A nanobody against Shufflon protein B

The target is Shufflon protein B from Streptomyces, possibly a single domain of it: MRVVESSEVTIPPAAGGYPGRAVAVAECPAGETRTGGGAVVTAGNSYADRYHLTASAPISGERWWAFATNSDPSNAGTLKAYAICAKVVKNPTLTTP

The starting nanobody, numbered sequentially along the chain rather than by an antibody scheme, is: QVQLQESGGGVVGPGGSLRLACAFSGRTSSVFYVAWFRQTPGEERDFVAAIDLVGGSTSYGDFVEGRFTITRDNAKNTVNLQMNFLKPEDTADYYCAAESLDGTPGELDYWGQGTQVTVSS

Computed backbone of the complex, before any changes:
Amino acid sequence: MRVVESSEVTIPPAAGGYPGRAVAVAECPAGETRTGGGAVVTAGNSYADRYHLTASAPISGERWWAFATNSDPSNAGTLKAYAICAKVVKNPTLTTP
Amino acid sequence: QVQLQESGGGVVGPGGSLRLACAFSGRTSSVFYVAWFRQTPGEERDFVAAIDLVGGSTSYGDFVEGRFTITRDNAKNTVNLQMNFLKPEDTADYYCAAESLDGTPGELDYWGQGTQVTVSS
Repeated sequence: MRVVESSEVTIPPAAGGYPGRAVAVAECPAGETRTGGGAVVTAGNSYADRYHLTASAPISGERWWAFATNSDPSNAGTLKAYAICAKVVKNPTLTTP
Repeated sequence: QVQLQESGGGVVGPGGSLRLACAFSGRTSSVFYVAWFRQTPGEERDFVAAIDLVGGSTSYGDFVEGRFTITRDNAKNTVNLQMNFLKPEDTADYYCAAESLDGTPGELDYWGQGTQVTVSS
């Protein structure tokens, strides 16, 4: 089991009332199954309540997606998505140390 | 793919109202963000209003000043823009655009053809 990160995506500043927006997608390698995921939004300043994670959910193709918005007029934030990936094992053998 | 079609444009006197609709079809379940823009000839597009179809939040361009309201109708796959107290300055082509999981992340890849709004003095 491992965690796969998306690239870090910039959530640009808002302009003219139009919010900054970003989408991040993490994808499991071939042969692995997505078993979970998550996301993190990092604010560009001390006004963290201007940066919103609005979606974090599974999508097809063994991926996890995230969507974030930014109402700050001057500072960008960042968004990352994570997929938790596991290799499929038929009839696994449980071994106790 | 997602297809967008605007409707509801027309000619109205100052202070009048219009209701624009943006209908989307095709792979509609993957649409998560819809925005309205407007453009006058020779000018860049201006942001009018947007709605986040996941979280439900709305945003408006500064010039809107509370006169417009964006809403969604999930049953009809439409997003509506109620435009009140229209001014001659609101005369423009109005375009809806959408972001979808089937498109390029972070971009409004799908655009309608536009609907003309004319506010005659």

All structures and changes in binding described here are computational predictions, not experimental observations.

The first mutant is Y33A. In the starting design, Y33 of the binder's CDR1 packs against R21 and F67, both on strands of the target. The modelled interface deteriorates sharply, and the mutant has no reliable bound pose. A tyrosine ring offers a broad face to a neighbouring aromatic ring and to the long side chain of an arginine. The methyl group of alanine probably falls well short of both.

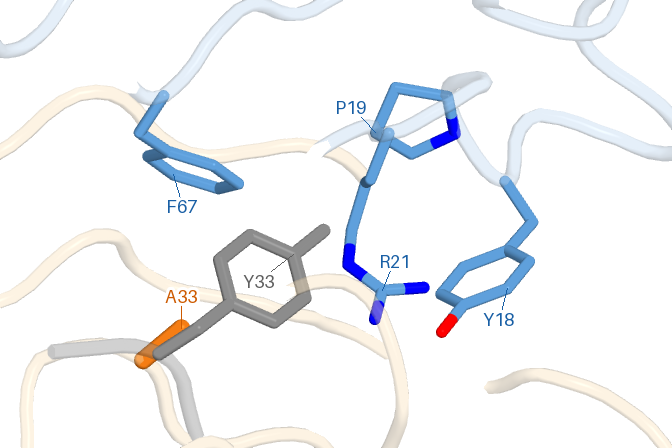
Y33A laid onto the earlier design's pose near target Y18, P19, R21 and F67, with the old side chain in gray, the new one in orange and the target's residues in blue. Throughout, dashed lines are the polar contacts of just the one model drawn; the text follows the consensus of the predictions, so the two can differ.

The next mutant, F32I/L101Y, alters two hydrophobic residues of the binder. F32 in CDR1 lies against the target's V23, W65 and F67, and L101 in CDR3 also rests on W65. Here the modelled interface deteriorates badly, leaving no dependable placement on the target. Isoleucine gives up a flat ring in an aromatic patch, while tyrosine puts a larger, stiffer group where leucine sat. Either could be responsible.

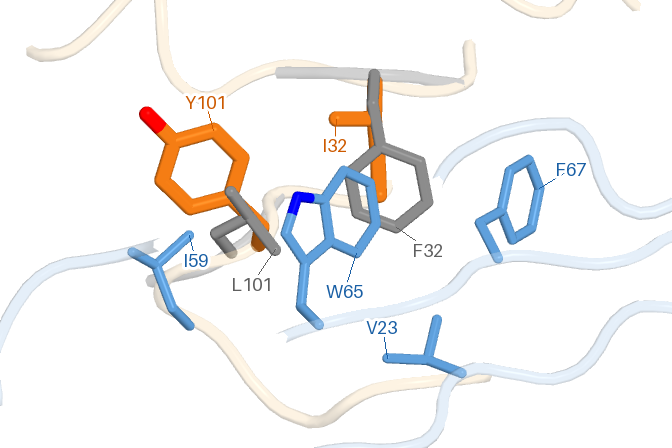
F32I/L101Y laid onto the earlier design's pose, with target V23, I59, W65 and F67.

D52S/G55E changes CDR2, where the binder's D52 donates or accepts a hydrogen bond with the target's T54 and G55 makes no lasting contact. The modelled interface improves, and this becomes the best design so far, with both mutations carried forward. S52 lacks the hydrogen bond and only grazes the target's F67, while E55 now packs against T54. The new packing may more than repay the lost bond, or removing a carboxylate from position 52 may help in itself. The pair does not separate these explanations.

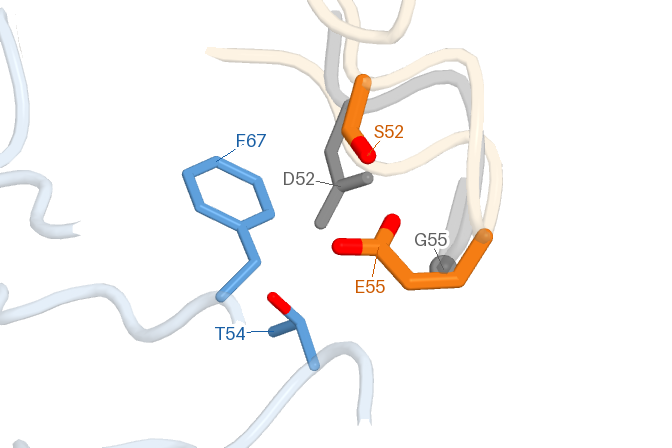
D52S/G55E with target T54 and F67.

In CDR3, L101F/P105I replaces the leucine that rests on the target's W65 and the proline that rests on its V23. The result is a severe deterioration of the modelled interface, and no convincing complex forms. Both replacements are hydrophobic, so keeping that character is not enough. Phenylalanine may fit poorly beside W65, or the branched isoleucine may disturb a loop that proline had shaped.

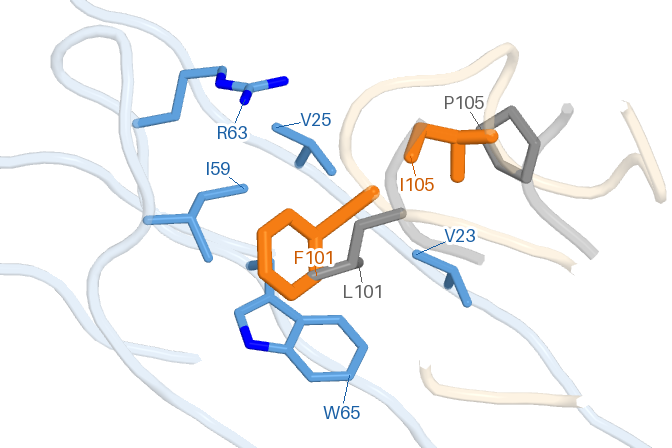
L101F/P105I with target V23, V25, I59, R63 and W65.

S52V/E99Q pairs a mutation in CDR2 with one in CDR3. The binder's S52 only brushes the target's F67, whereas E99 forms a salt bridge with the target's R21. The modelled interface deteriorates greatly, and the pose becomes uncertain. Glutamine has nearly the shape of glutamate but no charge to pair with arginine, which makes the salt bridge a natural suspect. Valine also adds branched bulk at position 52, however, and may share the blame.

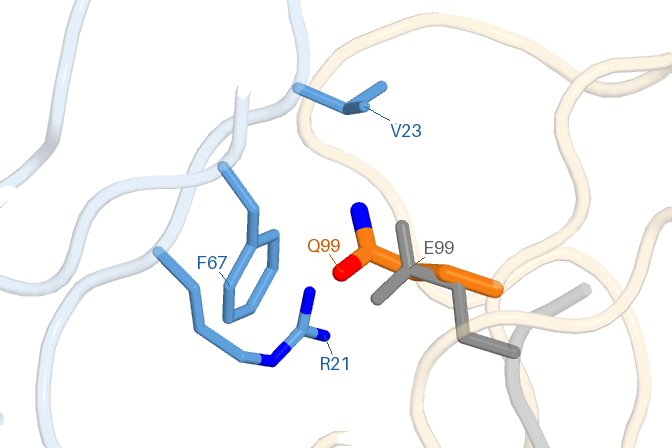
The E99Q mutation with target R21, V23 and F67.

D109E lengthens an acidic side chain in CDR3 that has no consistent contact with the target. Against the best design so far, the modelled interface is essentially unchanged, and D109 is kept. E109 makes no lasting contact either, as might be expected when the charge is conserved at a position outside the binding surface. A contact between the binder's D62 and the target's G16 disappears at no evident cost.

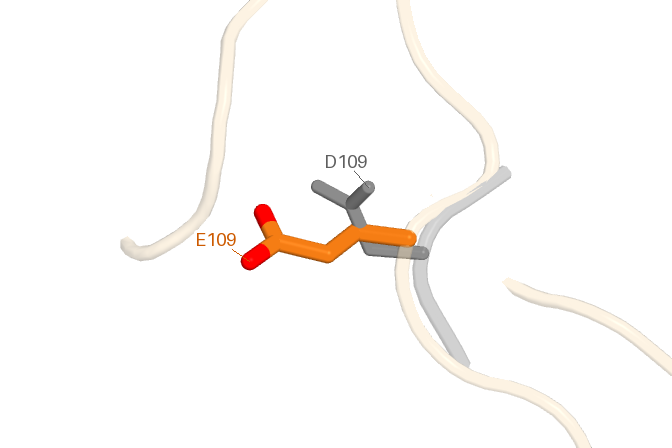
D109E, with no target residue close enough to be drawn.

G106D adds a side chain to a CDR3 glycine whose backbone hydrogen-bonds to the target's R21. The modelled interface deteriorates markedly. D106 packs on the target's A22 and hydrogen-bonds to the backbone of V23 in place of the original bond, and the binder's L101 gains a contact with the target's I59. Meanwhile the binder's S59, D62 and P105 lose their contacts with the target's P19, G16 and V23, respectively. Such scattered changes suggest that the binder shifts to make room. Glycine probably lets this loop approach the target strand closely, and the new contacts do not compensate for that fit.

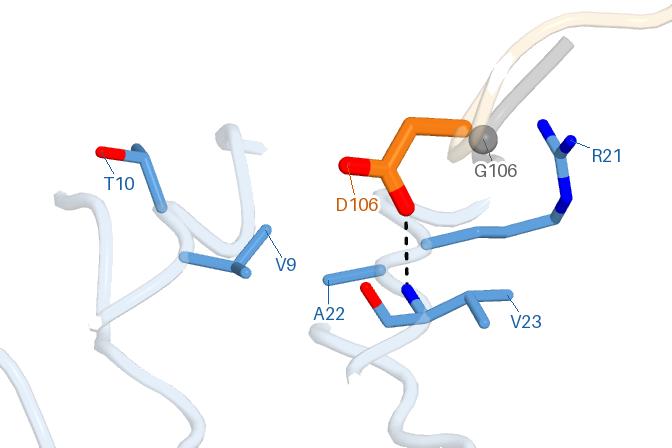
G106D with target V9, T10, R21, A22 and V23.

With L101P, the CDR3 leucine that packs on the target's W65 is changed on its own. A steep deterioration of the modelled interface follows, with no trustworthy pose remaining. Proline has less reach than leucine, removes a backbone amide hydrogen and restricts the chain. It could therefore both uncover the tryptophan and bend CDR3 away from its binding shape.

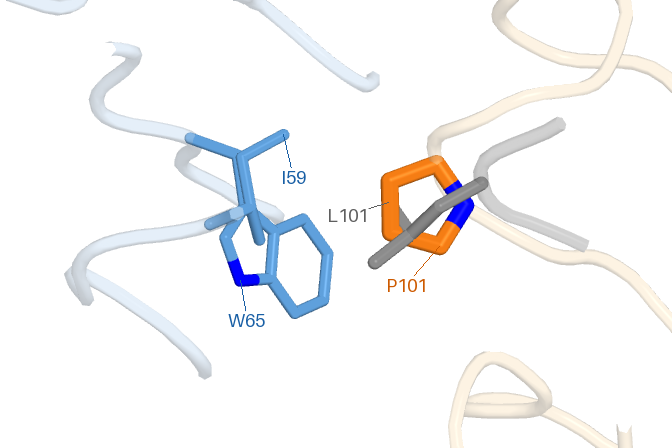
L101P with target I59 and W65.

P105L exchanges the binder's proline on target V23 for a longer hydrophobic residue. This leaves the modelled interface about where it was, and the best design so far retains proline. L105 keeps the V23 contact and extends to the target's V25, but the extra reach brings no net gain, perhaps because it is offset by a more flexible loop. Proline is evidently not essential here, which casts some suspicion on L101F in the earlier pair, although isoleucine need not behave like leucine.

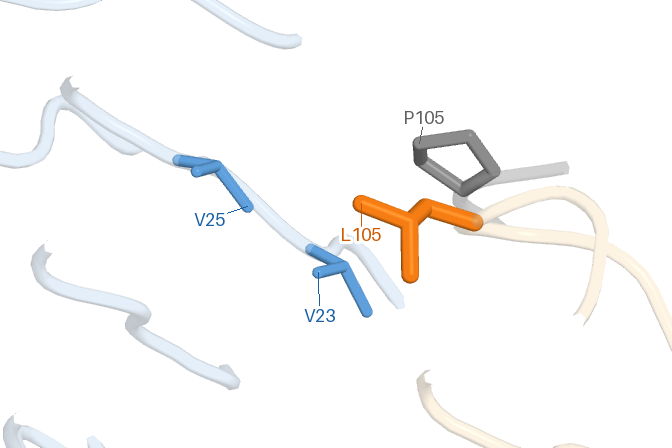
P105L with target V23 and V25.

Y33E/E99W changes two binder residues that meet the target's R21: the tyrosine that also packs on F67, and the glutamate of the salt bridge. The modelled interface deteriorates drastically, and the binder finds no settled position. The mutant still has an acid and an aromatic ring, but their places are swapped. A likely reading is that each must arrive at R21 from the right position, though the damage cannot be divided between the two mutations.

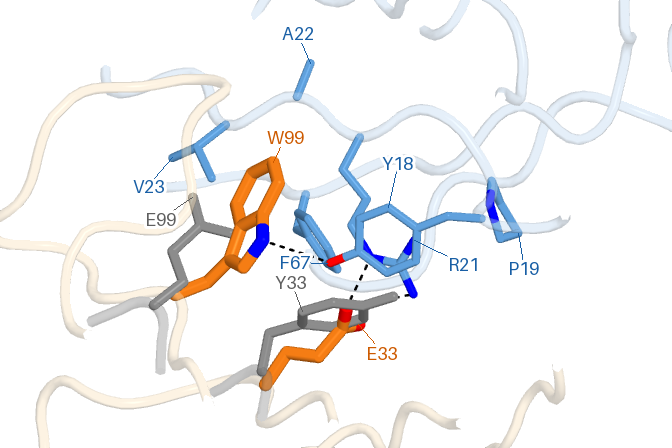
Y33E/E99W with target Y18, P19, R21, A22, V23 and F67.

Y33S puts a small hydroxyl-bearing residue in place of the CDR1 tyrosine that lies on the target's R21 and F67. Once again the modelled interface deteriorates heavily, without a credible bound pose. Serine's hydroxyl sits far closer to the backbone than tyrosine's, and there is no ring to pack. Together with Y33A, this points to the large aromatic side chain as what the site needs.

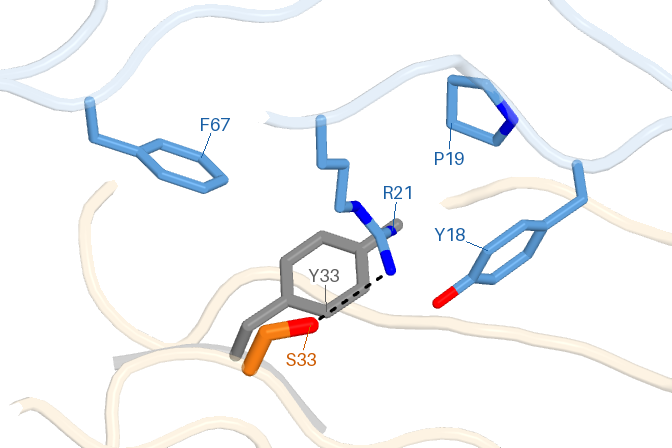
Y33S with target Y18, P19, R21 and F67.

The mutant Y33R/P105V replaces the same tyrosine, on target R21 and F67, along with the CDR3 proline on target V23. Deterioration of the modelled interface is again large, and no reliable pose emerges. Arginine is long, but it would bring a positive charge next to the target's own arginine. The single mutations at position 33 make loss of the tyrosine a plausible cause, while the effect of valine at 105 remains unknown.

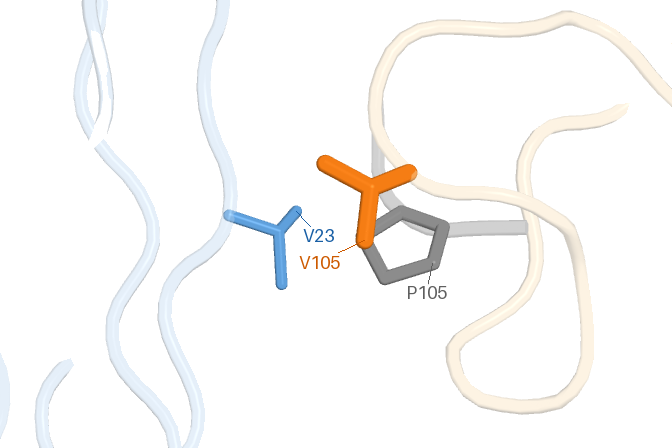
The P105V mutation laid onto the earlier design's pose, with target V23.

E55D shortens the CDR2 glutamate that packs against the target's T54. There is no appreciable change in the modelled interface, and E55 stays. D55 keeps the negative charge but makes only glancing contact with T54. Close packing there thus seems dispensable, and is unlikely to be the whole explanation for the gain from D52S/G55E.

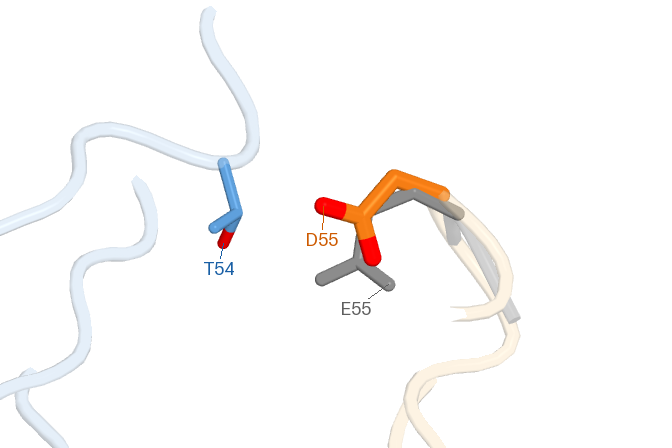
E55D with target T54.

L101M offers the target's W65 an unbranched, flexible side chain in place of the binder's leucine. The modelled interface deteriorates, though less than with proline. M101 still packs on W65, and the only contact lost is that of the binder's D62 with the target's G16, which also vanished harmlessly in D109E. The contacts therefore do not explain the result. Leucine's compact, branched shape may simply fit best, which would agree with every replacement tried at this position.

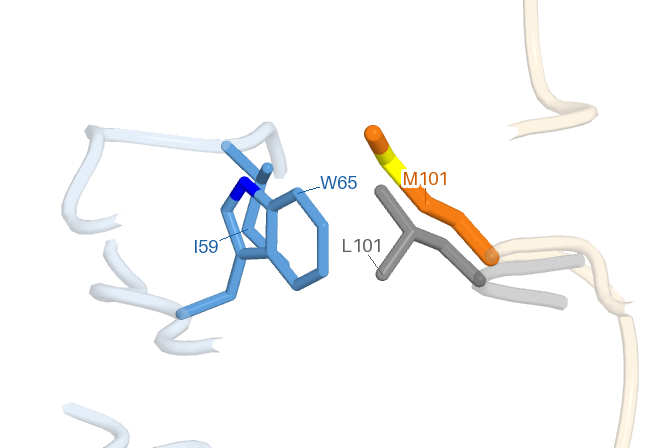
L101M with target I59 and W65.

E55G/L108F returns position 55 to glycine, removing the side chain that packs on the target's T54, and enlarges a CDR3 leucine that lightly touches the target's Y18 and R21. The modelled interface deteriorates substantially. G55 has no stable contact, while F108 packs against both Y18 and R21. With serine at 52 and glycine at 55, CDR2 has neither of the residues that have engaged T54. The phenylalanine might also crowd R21. Whichever matters more, added packing does not guarantee a better design.

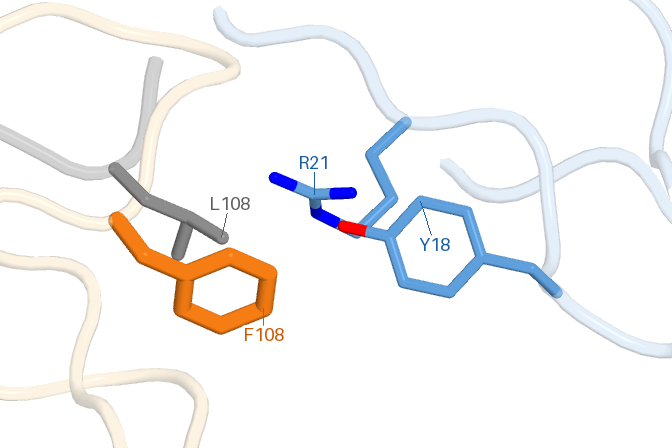
The L108F mutation with target Y18 and R21.

L108P changes only that CDR3 leucine, which skims the target's Y18 and R21. With this mutation the modelled interface improves, and P108 joins S52 and E55 in the best design so far. Proline touches the same residues just as lightly, but the binder's E99 now packs against R21 in addition to forming its salt bridge. The contact of binder D62 with target G16 drops out. The benefit appears indirect: a compact, rigid residue may steady CDR3 or leave room for E99 and R21 to settle together.

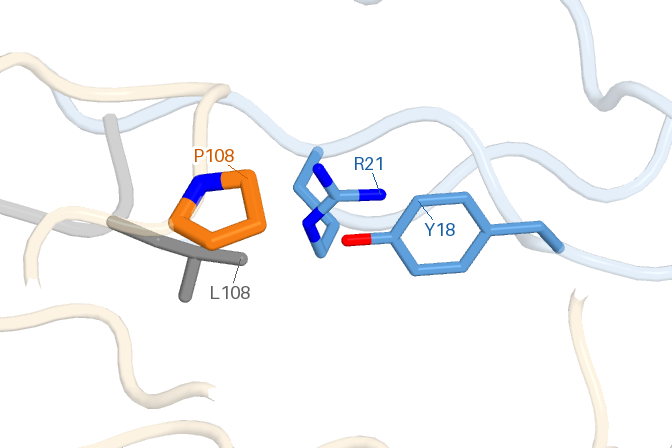
L108P with target Y18 and R21.

V54D introduces an acid into CDR2 where the binder's valine packs on the target's A55 and W65. The modelled interface deteriorates severely, to the point that no pose can be trusted, and valine is retained. Aspartate is similar in size, but pressing it against a methyl group and an indole ring would strip water from its charge with little in return. An acid is accommodated at neighbouring position 55, whereas this position seems to need a nonpolar surface.

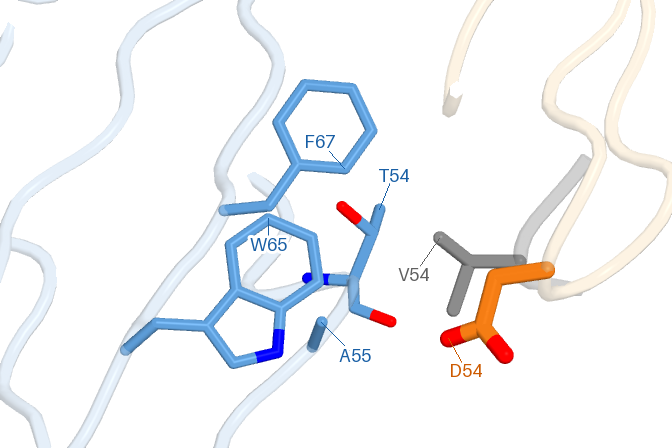
V54D laid onto the earlier design's pose, with target T54, A55, W65 and F67.

F32Y adds a hydroxyl to the CDR1 ring that sits against the target's V23, W65 and F67. The modelled interface improves, and the mutation is kept. Y32 packs on the same residues and shows no new hydrogen bond, so the contacts do not reveal the source of the gain. Unlike the isoleucine tried earlier, tyrosine preserves the aromatic face, and its polar tip may suit the edge of the patch.

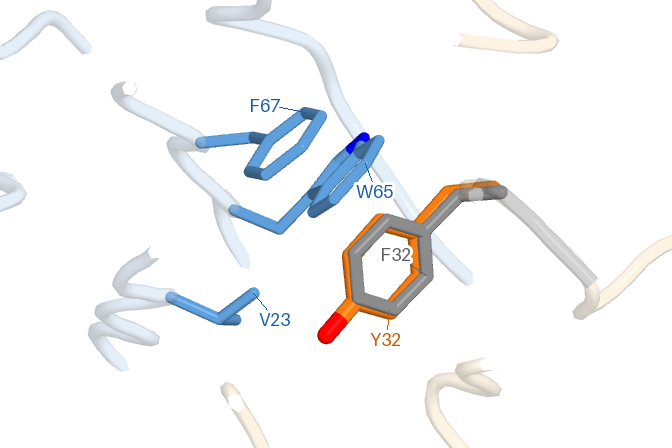
F32Y with target V23, W65 and F67.

The best design overall carries F32Y/D52S/G55E/L108P. Its modelled interface is greatly improved over the starting design's, although confidence in that interface is only moderate. Its sequence is: QVQLQESGGGVVGPGGSLRLACAFSGRTSSVYYVAWFRQTPGEERDFVAAISLVEGSTSYGDFVEGRFTITRDNAKNTVNLQMNFLKPEDTADYYCAAESLDGTPGEPDYWGQGTQVTVSS

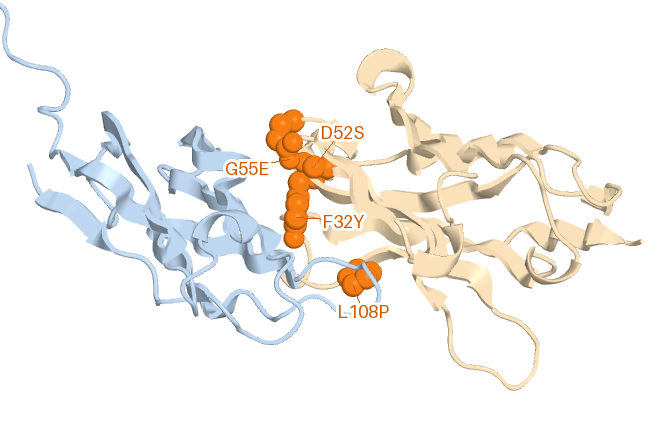
The whole final complex, with the target in pale blue, the binder in pale orange and the side chains that differ from the start as orange spheres.

Against this target, the predictions favor a binder that covers the hydrophobic strand surface of V23, A55, W65 and F67 while engaging R21. On the binder, that means an aromatic residue at 32, with tyrosine preferred to phenylalanine, a tyrosine at 33, a nonpolar residue such as valine at 54, and leucine at 101. Around the target's R21 they favor glycine at 106 for the backbone hydrogen bond, proline at 108, and glutamate at 99 for the salt bridge, although E99 was only ever changed alongside another residue. Serine at 52 is favored in combination with either acid at 55, near the target's T54. Position 105 accepts proline or leucine, and 109 accepts either acid. The binder's F37, F47 and S59 meet the target loop from G17 to P19, but their importance is untested.

The predictions argue against shrinking Y33, placing an acid at 54, adding an aspartate side chain at 106, and replacing L101 even with the similarly sized methionine. They also give little reason to pursue extra contacts for their own sake, since mutants that reach more of the target can fare no better, or much worse, than those that preserve the fit around R21 and W65.